Biochemist: The target is a thioredoxin family protein from Bacteroidota: MADMAQGNTQELQVLVFQRNDCSVCHAIEPKLKELFSRYALLQVKWIDVEEIPEMAGRYLVFTVPAVLLLYEGKEQFRLVRNFALSELEQKINKVLQYF

The starting binder is a nanobody: QVQLQESGGGLVQAGGSLRLSCAASGITLSNYFLAWYRQTPGKQRERIAIITDQGITKYVDSVKGRFTISRDDAKNTMYLQMNSLIPEDTAVYYCNLIAFSVTGRTDFWGRGTQVTVSS

A model of the two together, with the target as the first chain:
Amino acid sequence: MADMAQGNTQELQVLVFQRNDCSVCHAIEPKLKELFSRYALLQVKWIDVEEIPEMAGRYLVFTVPAVLLLYEGKEQFRLVRNFALSELEQKINKVLQYF
Amino acid sequence: QVQLQESGGGLVQAGGSLRLSCAASGITLSNYFLAWYRQTPGKQRERIAIITDQGITKYVDSVKGRFTISRDDAKNTMYLQMNSLIPEDTAVYYCNLIAFSVTGRTDFWGRGTQVTVSS
Repeated sequence: MADMAQGNTQELQVLVFQRNDCSVCHAIEPKLKELFSRYALLQVKWIDVEEIPEMAGRYLVFTVPAVLLLYEGKEQFRLVRNFALSELEQKINKVLQYF
Repeated sequence: QVQLQESGGGLVQAGGSLRLSCAASGITLSNYFLAWYRQTPGKQRERIAIITDQGITKYVDSVKGRFTISRDDAKNTMYLQMNSLIPEDTAVYYCNLIAFSVTGRTDFWGRGTQVTVSS
């Protein structure tokens, strides 16, 4: 629930799937951190797909990097591999309109 | 400061059971991933169980079916139930907290607790 006490922050999650030896992941990671830091409501989890492959399996993530936004456990969108940060920002903002 | 403190280790006969606890202070465990590692002398520390904030678990084959990782976020504590212990389970056991933020991931470690399984 968005909120009894505070509300909606714990219900809105970003999952970032990555690998240590992924050059695309390394290139985009600082930009993702900067982008996400502009949003007070996001709870971000950084998941190494080799460390916990079961998480990748649960969310059907087959390539990295992948960014998934979840609201109350339900996937709202994902962007995989080759995406513009502006596209990611636009999709996040669209979801946040409803808060 | 963040501190993790393991307890519940000790000497147990083969076939017996132990329950390890890991109590956290200075950080709230909810929304983070938790793991148990173990280390025998002369070997690298190995992760034997992990549990996500949503309860997804993974075990190494050598403990699967015998060990159960669990979490009680209200008590800020993680557990490892160890059943059907064998001498090969003798090790120092460490709890591990994987804390996420928008800037990345930080791992925190406990100091370890000795488990000794005698035949």

Where do they meet?

Structural biologist: Along the target's strand from Gln43 to Ile47, the loop carrying Glu51 and Ile52, and the flanking helices. Numbering is sequential along each chain, with no antibody scheme. Every structure and outcome here is computed, and none is measured.

Biochemist: What happens with threonine in place of the binder's Ile56?

Structural biologist: Predicted binding is greatly reduced. Ile56, in CDR2, rests against the target's Arg58, while the threonine variant has no reliable placement. Losing nonpolar surface may be the cause.

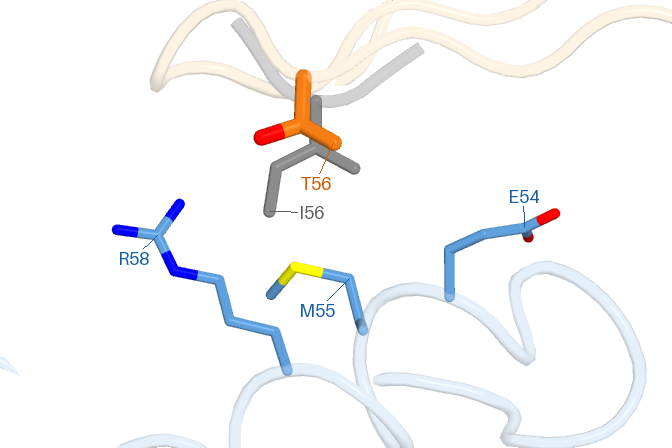
Threonine (orange) in place of Ile56 (gray), overlaid on the earlier pose, with target Glu54, Met55 and Arg58 (blue). Throughout, dashed lines are the polar contacts of just the one model drawn; only those that persist from model to model count as bonds in the text.

Biochemist: And lysine in place of Asp53, histidine in place of Phe100 and tryptophan in place of Val102?

Structural biologist: Predicted affinity decreases sharply. Asp53 pairs with target Lys45, which lysine might repel. In CDR3, Phe100 contacts target Lys45 and Trp46, and Val102 meets Phe36, Ser37 and Val44. The new pose is uncertain, and no single change can be blamed.

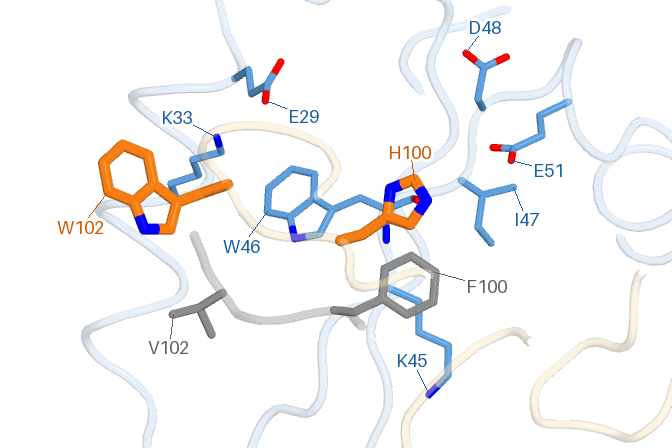
Tryptophan and histidine in place of Val102 and Phe100, overlaid near target Lys33, Lys45 and Trp46.

Biochemist: What about aspartate in place of Asn31, isoleucine in place of Thr52 and alanine in place of Ile56?

Structural biologist: That variant is predicted to bind worse. Asn31, in CDR1, only grazes the target, but Thr52 and Ile56 lean on its Met55 and Arg58. Disturbed CDR2 packing is plausible, though no dependable pose shows it.

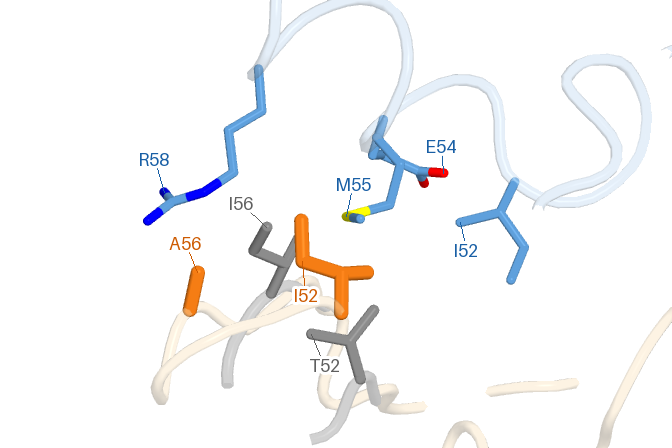
Isoleucine and alanine in place of Thr52 and Ile56, with target Ile52, Met55 and Arg58.

Biochemist: Glutamate in place of Gln54?

Structural biologist: Predicted binding is improved. This CDR2 position keeps its hydrogen bond to target Tyr59, adds packing against it and forms a salt bridge with Arg58. A negative charge on a similar shape probably suits that basic neighbor. This becomes the working design.

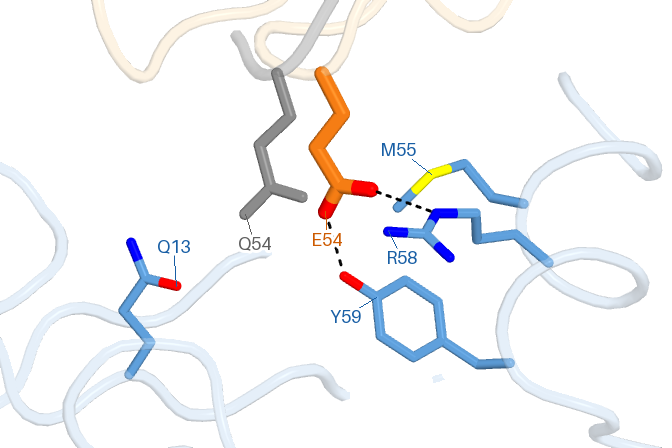
Glutamate in place of Gln54, with target Met55, Arg58 and Tyr59.

Biochemist: Isoleucine in place of Gly104?

Structural biologist: It is predicted to bind far worse than the working design. Gly104 only brushes target Lys33 and Trp46, and the variant's placement is unclear, so contacts don't explain the loss.

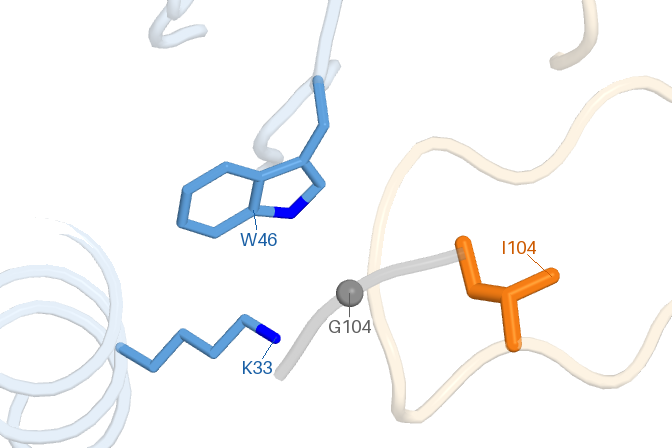
Isoleucine in place of Gly104, overlaid near target Lys33 and Trp46.

Biochemist: In CDR1, valine in place of Phe33?

Structural biologist: Predicted affinity decreases steeply. The ring lies against target Lys45, Ile47 and Met55. Valine gives no trustworthy pose, perhaps because it cannot span that patch.

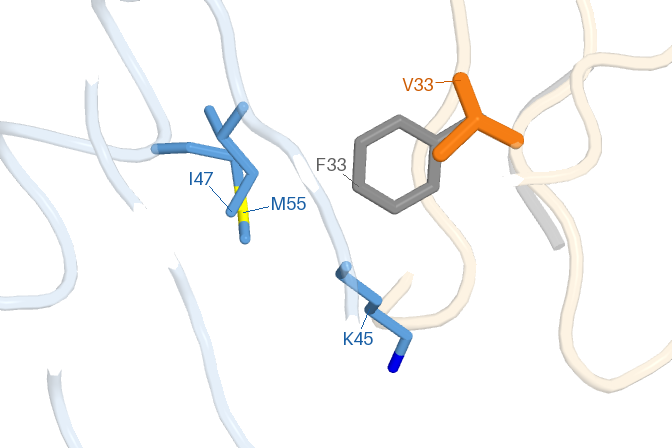
Valine in place of Phe33, overlaid near target Lys45, Ile47 and Met55.

Biochemist: Histidine in place of Arg105, in CDR3?

Structural biologist: Predicted binding is much reduced. Arginine forms a salt bridge with target Glu51. Histidine, shorter and mostly neutral, probably cannot replace it, although its contacts are unresolved.

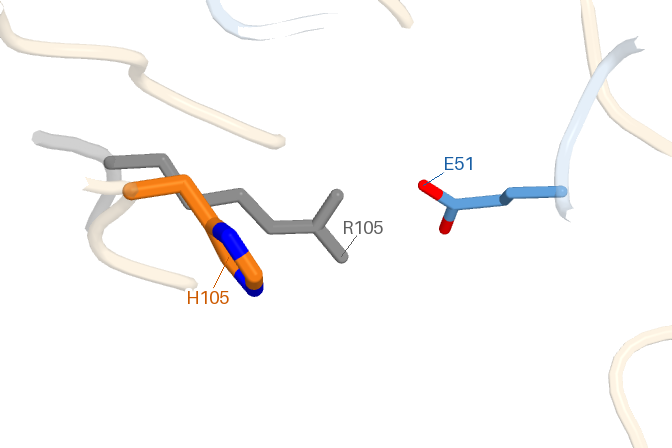
Histidine in place of Arg105, overlaid near target Glu51.

Biochemist: Suppose we combine glycine in place of Phe100, glutamate in place of Thr103 and tyrosine in place of Arg105?

Structural biologist: The combination is predicted to bind much worse. It removes the ring against target Trp46 and a charge facing Glu51, and alters Thr103, whose backbone hydrogen-bonds to target Lys33. No convincing pose emerges, and the effects cannot be separated.

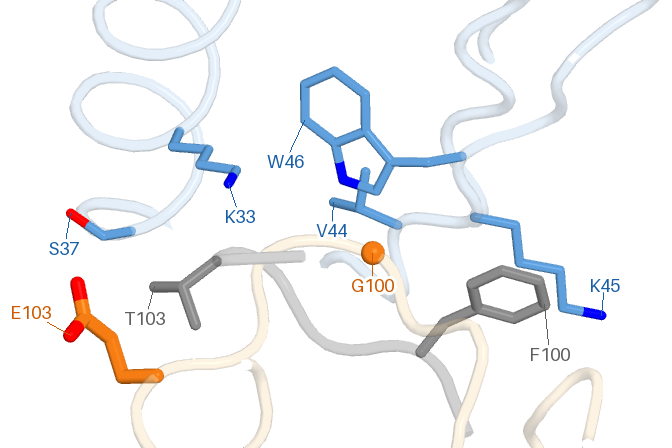
Glycine and glutamate in place of Phe100 and Thr103, with target Lys33, Lys45 and Trp46.

Biochemist: Valine in place of the binder's Glu54, leucine in place of Val102 and asparagine in place of Arg105?

Structural biologist: There is a large decrease in predicted affinity. Salt-bridge partners for target Arg58 and Glu51 disappear, and leucine adds bulk where valine meets target Phe36. Any of these could matter, and the arrangement is uncertain.

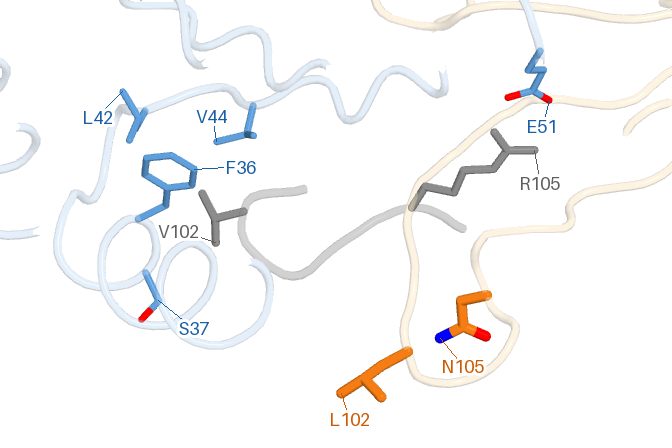
Leucine and asparagine in place of Val102 and Arg105, overlaid near target Phe36, Val44 and Glu51.

Biochemist: Just leucine in place of the binder's Glu54?

Structural biologist: Predicted binding is reduced. Leucine hardly reaches target Arg58 and Tyr59 and offers neither glutamate's salt bridge nor its hydrogen bond, suggesting that this position needs polar chemistry.

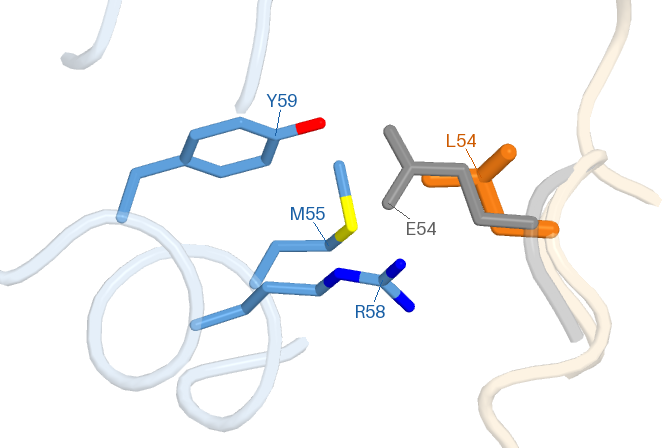
Leucine in place of binder Glu54, with target Met55, Arg58 and Tyr59.

Biochemist: Valine in place of Ser101?

Structural biologist: Predicted affinity decreases greatly. Ser101 hydrogen-bonds to target Trp46 through its backbone. Valine has the same backbone atoms, so its branching may instead disturb CDR3, but the model is too uncertain to say.

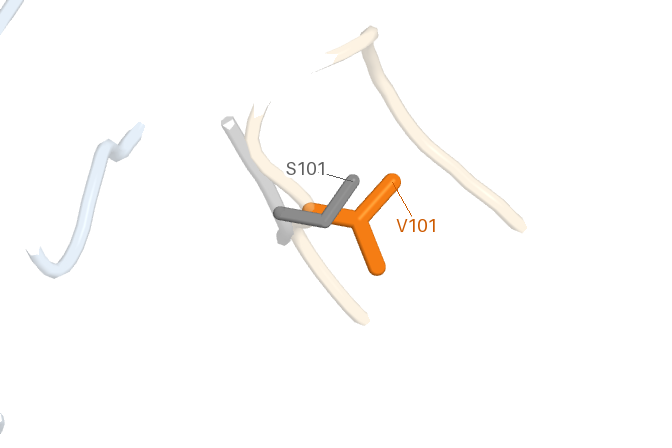
Valine in place of Ser101, with no target residue close enough to draw.

Biochemist: Tyrosine in place of Ile56?

Structural biologist: This is predicted to bind far worse. In the working design, isoleucine nestles against target Glu54, Met55 and Arg58. Tyrosine keeps only Arg58, adding a hydrogen bond there, while the binder's Glu54 loses its packing against target Tyr59. The new bond apparently cannot repay the lost fit.

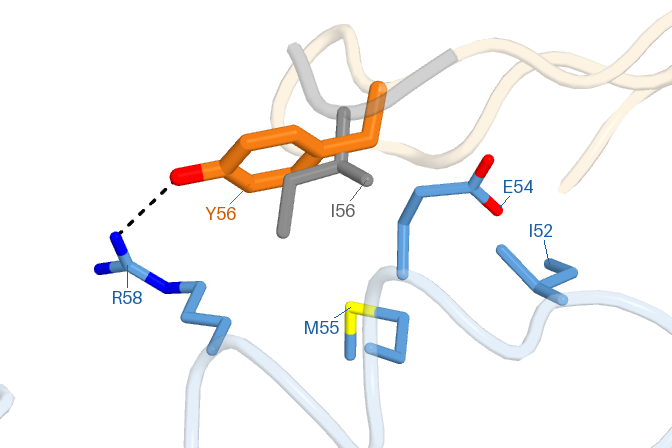
Tyrosine in place of Ile56, with target Ile52, Glu54, Met55 and Arg58.

Biochemist: Serine in place of Phe100?

Structural biologist: Predicted binding is severely reduced. The ring covering target Lys45 and Trp46 is gone, and the binder finds no clear seat. As a lone change, this suggests that the broad nonpolar surface matters.

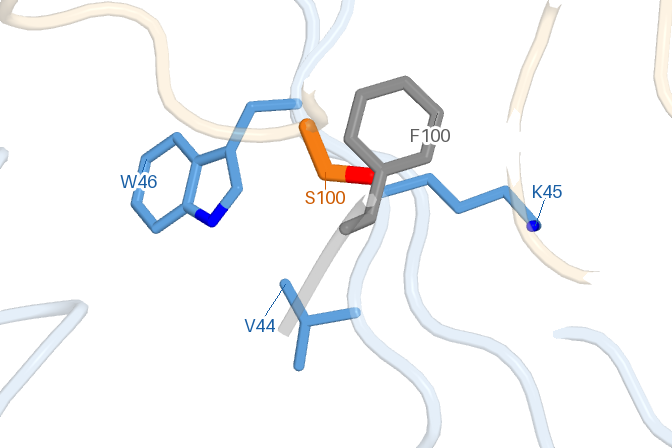
Serine in place of Phe100, with target Val44, Lys45 and Trp46.

Biochemist: Valine in place of Thr52?

Structural biologist: Predicted affinity decreases sharply. Threonine sits by target Ile52 and Met55, and valine is nearly the same shape, yet gives no reliable pose. The hydroxyl may matter, but the contacts don't show why.

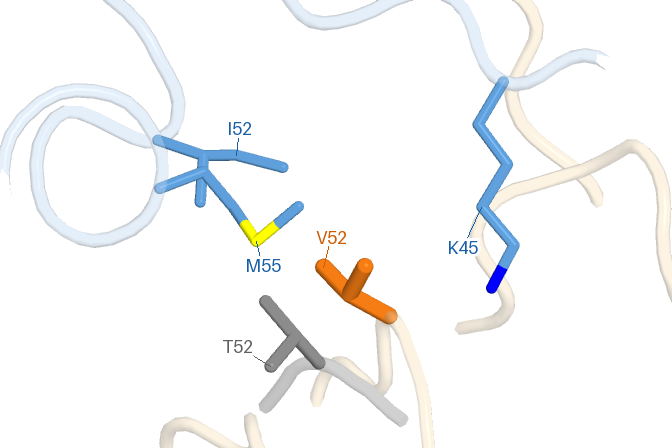
Valine in place of Thr52, with target Lys45, Ile52 and Met55.

Biochemist: Within CDR3, valine in place of Ile98, lysine in place of Phe100 and arginine in place of Gly104?

Structural biologist: Together they are predicted to bind much worse. Ile98 merely skims target Glu51, while the other changes bring positive charge toward target Lys45 and Lys33. Repulsion or loss of the ring or glycine could contribute, but the placement is doubtful.

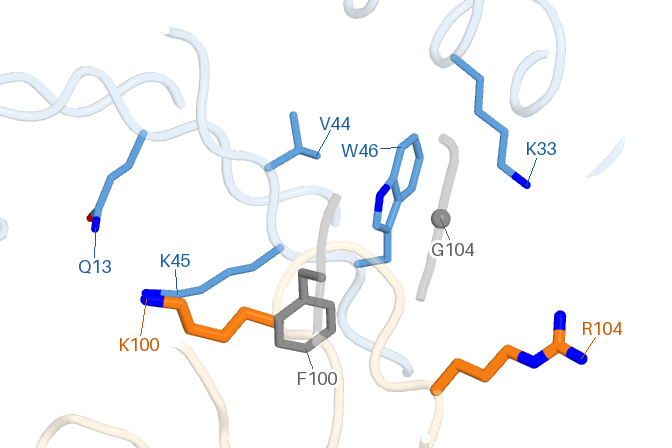
Lysine and arginine in place of Phe100 and Gly104, overlaid near target Lys33, Lys45 and Trp46.

Biochemist: Alanine in place of Gly104?

Structural biologist: Predicted binding is strongly reduced. Glycine makes little contact, yet even an added methyl leaves the pose unsettled. Taken with isoleucine, this suggests that the loop needs glycine's backbone freedom or tiny size.

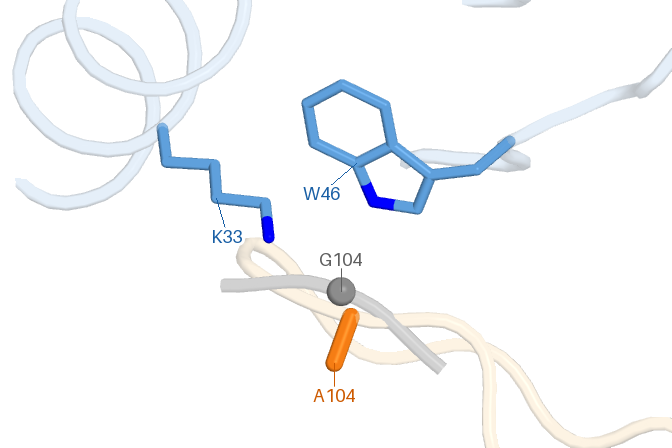
Alanine in place of Gly104, with target Lys33 and Trp46.

Biochemist: Threonine in place of Tyr32, proline in place of Val102 and glutamate in place of Thr103?

Structural biologist: Predicted affinity increases, and all three enter the working design. Proline keeps valine's contacts with target Phe36, Ser37 and Val44. Glu103 loses the backbone hydrogen bond to target Lys33, and CDR1 position 32 has no steady contact either way. Nearby, the binder's Asn31 gains hydrogen bonds to target Lys45 and the Val44 backbone, plus packing against Lys45. The loops may settle differently, but no single change earns the credit.

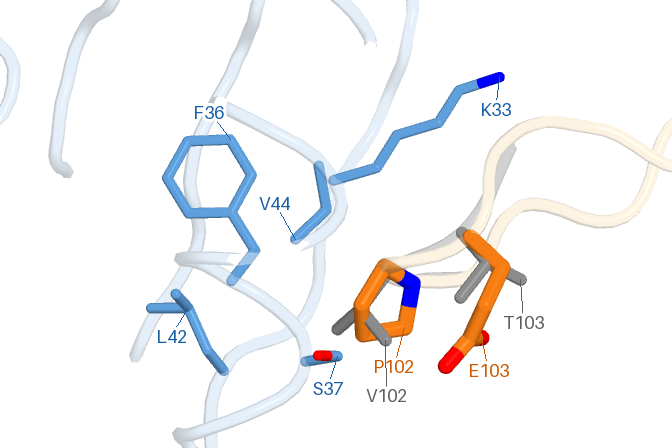
Proline and glutamate in place of Val102 and Thr103, with target Lys33, Phe36, Ser37 and Val44.

Biochemist: Serine in place of the binder's Lys58?

Structural biologist: It is predicted to bind better, and the change is kept. The CDR2 lysine lies across target Ile52, Pro53 and Glu54. Serine retains the Ile52 contact and hydrogen-bonds to that glutamate. The binder's Thr52 gains packing against target Ile52, although Asn31 loses its bond to target Val44. A shorter side chain may let CDR2 sit closer.

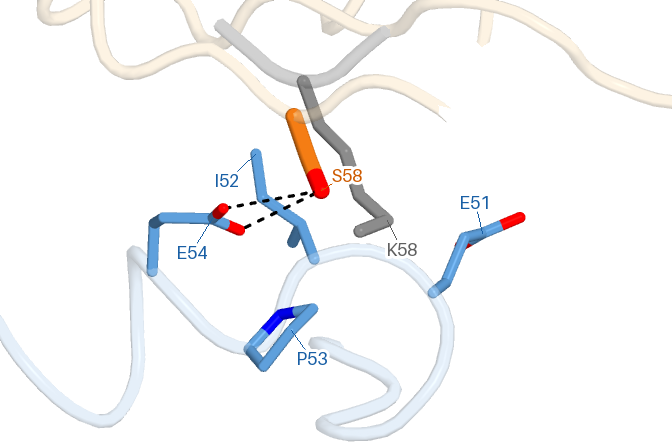
Serine in place of Lys58, with target Glu51, Ile52, Pro53 and Glu54.

Biochemist: Which design is best overall?

Structural biologist: That one, carrying Thr32, Glu54, Ser58, Pro102 and Glu103. It is predicted to bind far better than the start, with a confidently modelled interface: QVQLQESGGGLVQAGGSLRLSCAASGITLSNTFLAWYRQTPGKQRERIAIITDEGITSYVDSVKGRFTISRDDAKNTMYLQMNSLIPEDTAVYYCNLIAFSPEGRTDFWGRGTQVTVSS

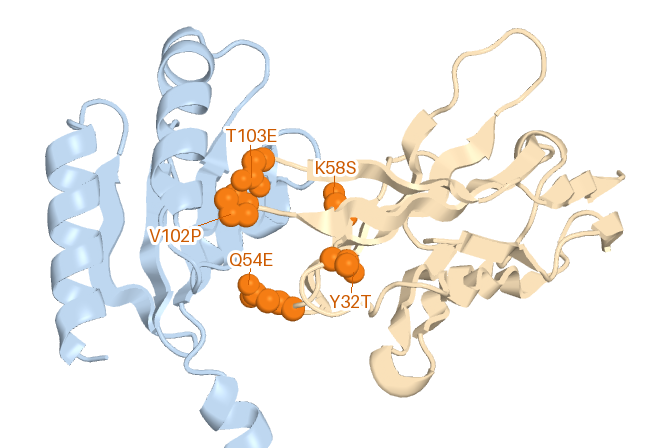
The final complex, with the target pale blue, the binder pale orange and the changed side chains as orange spheres.

Biochemist: So what does this target want from a binder?

Structural biologist: Along the target's strand, the predictions favor aromatic rings at binder positions 33 and 100, covering Lys45, Trp46 and Ile47. The binder's Asn31 and Asp53 supply polar partners for Lys45, while framework Arg47 and CDR3 Arg105 pair with target Glu51.

In CDR2, they favor threonine at 52, a medium-sized aliphatic side chain at 56 and a small polar one at 58. Glutamate suits position 54, where the final model keeps the contacts with target Tyr59, though not the Arg58 salt bridge. In CDR3, they favor Ser101 and Gly104, with proline or valine at 102 against target Phe36.

They argue against shrinking either ring, removing Arg105's charge, making positions 52, 54 or 101 nonpolar, exchanging Ile56 for something smaller or bulkier, or adding a side chain at 104.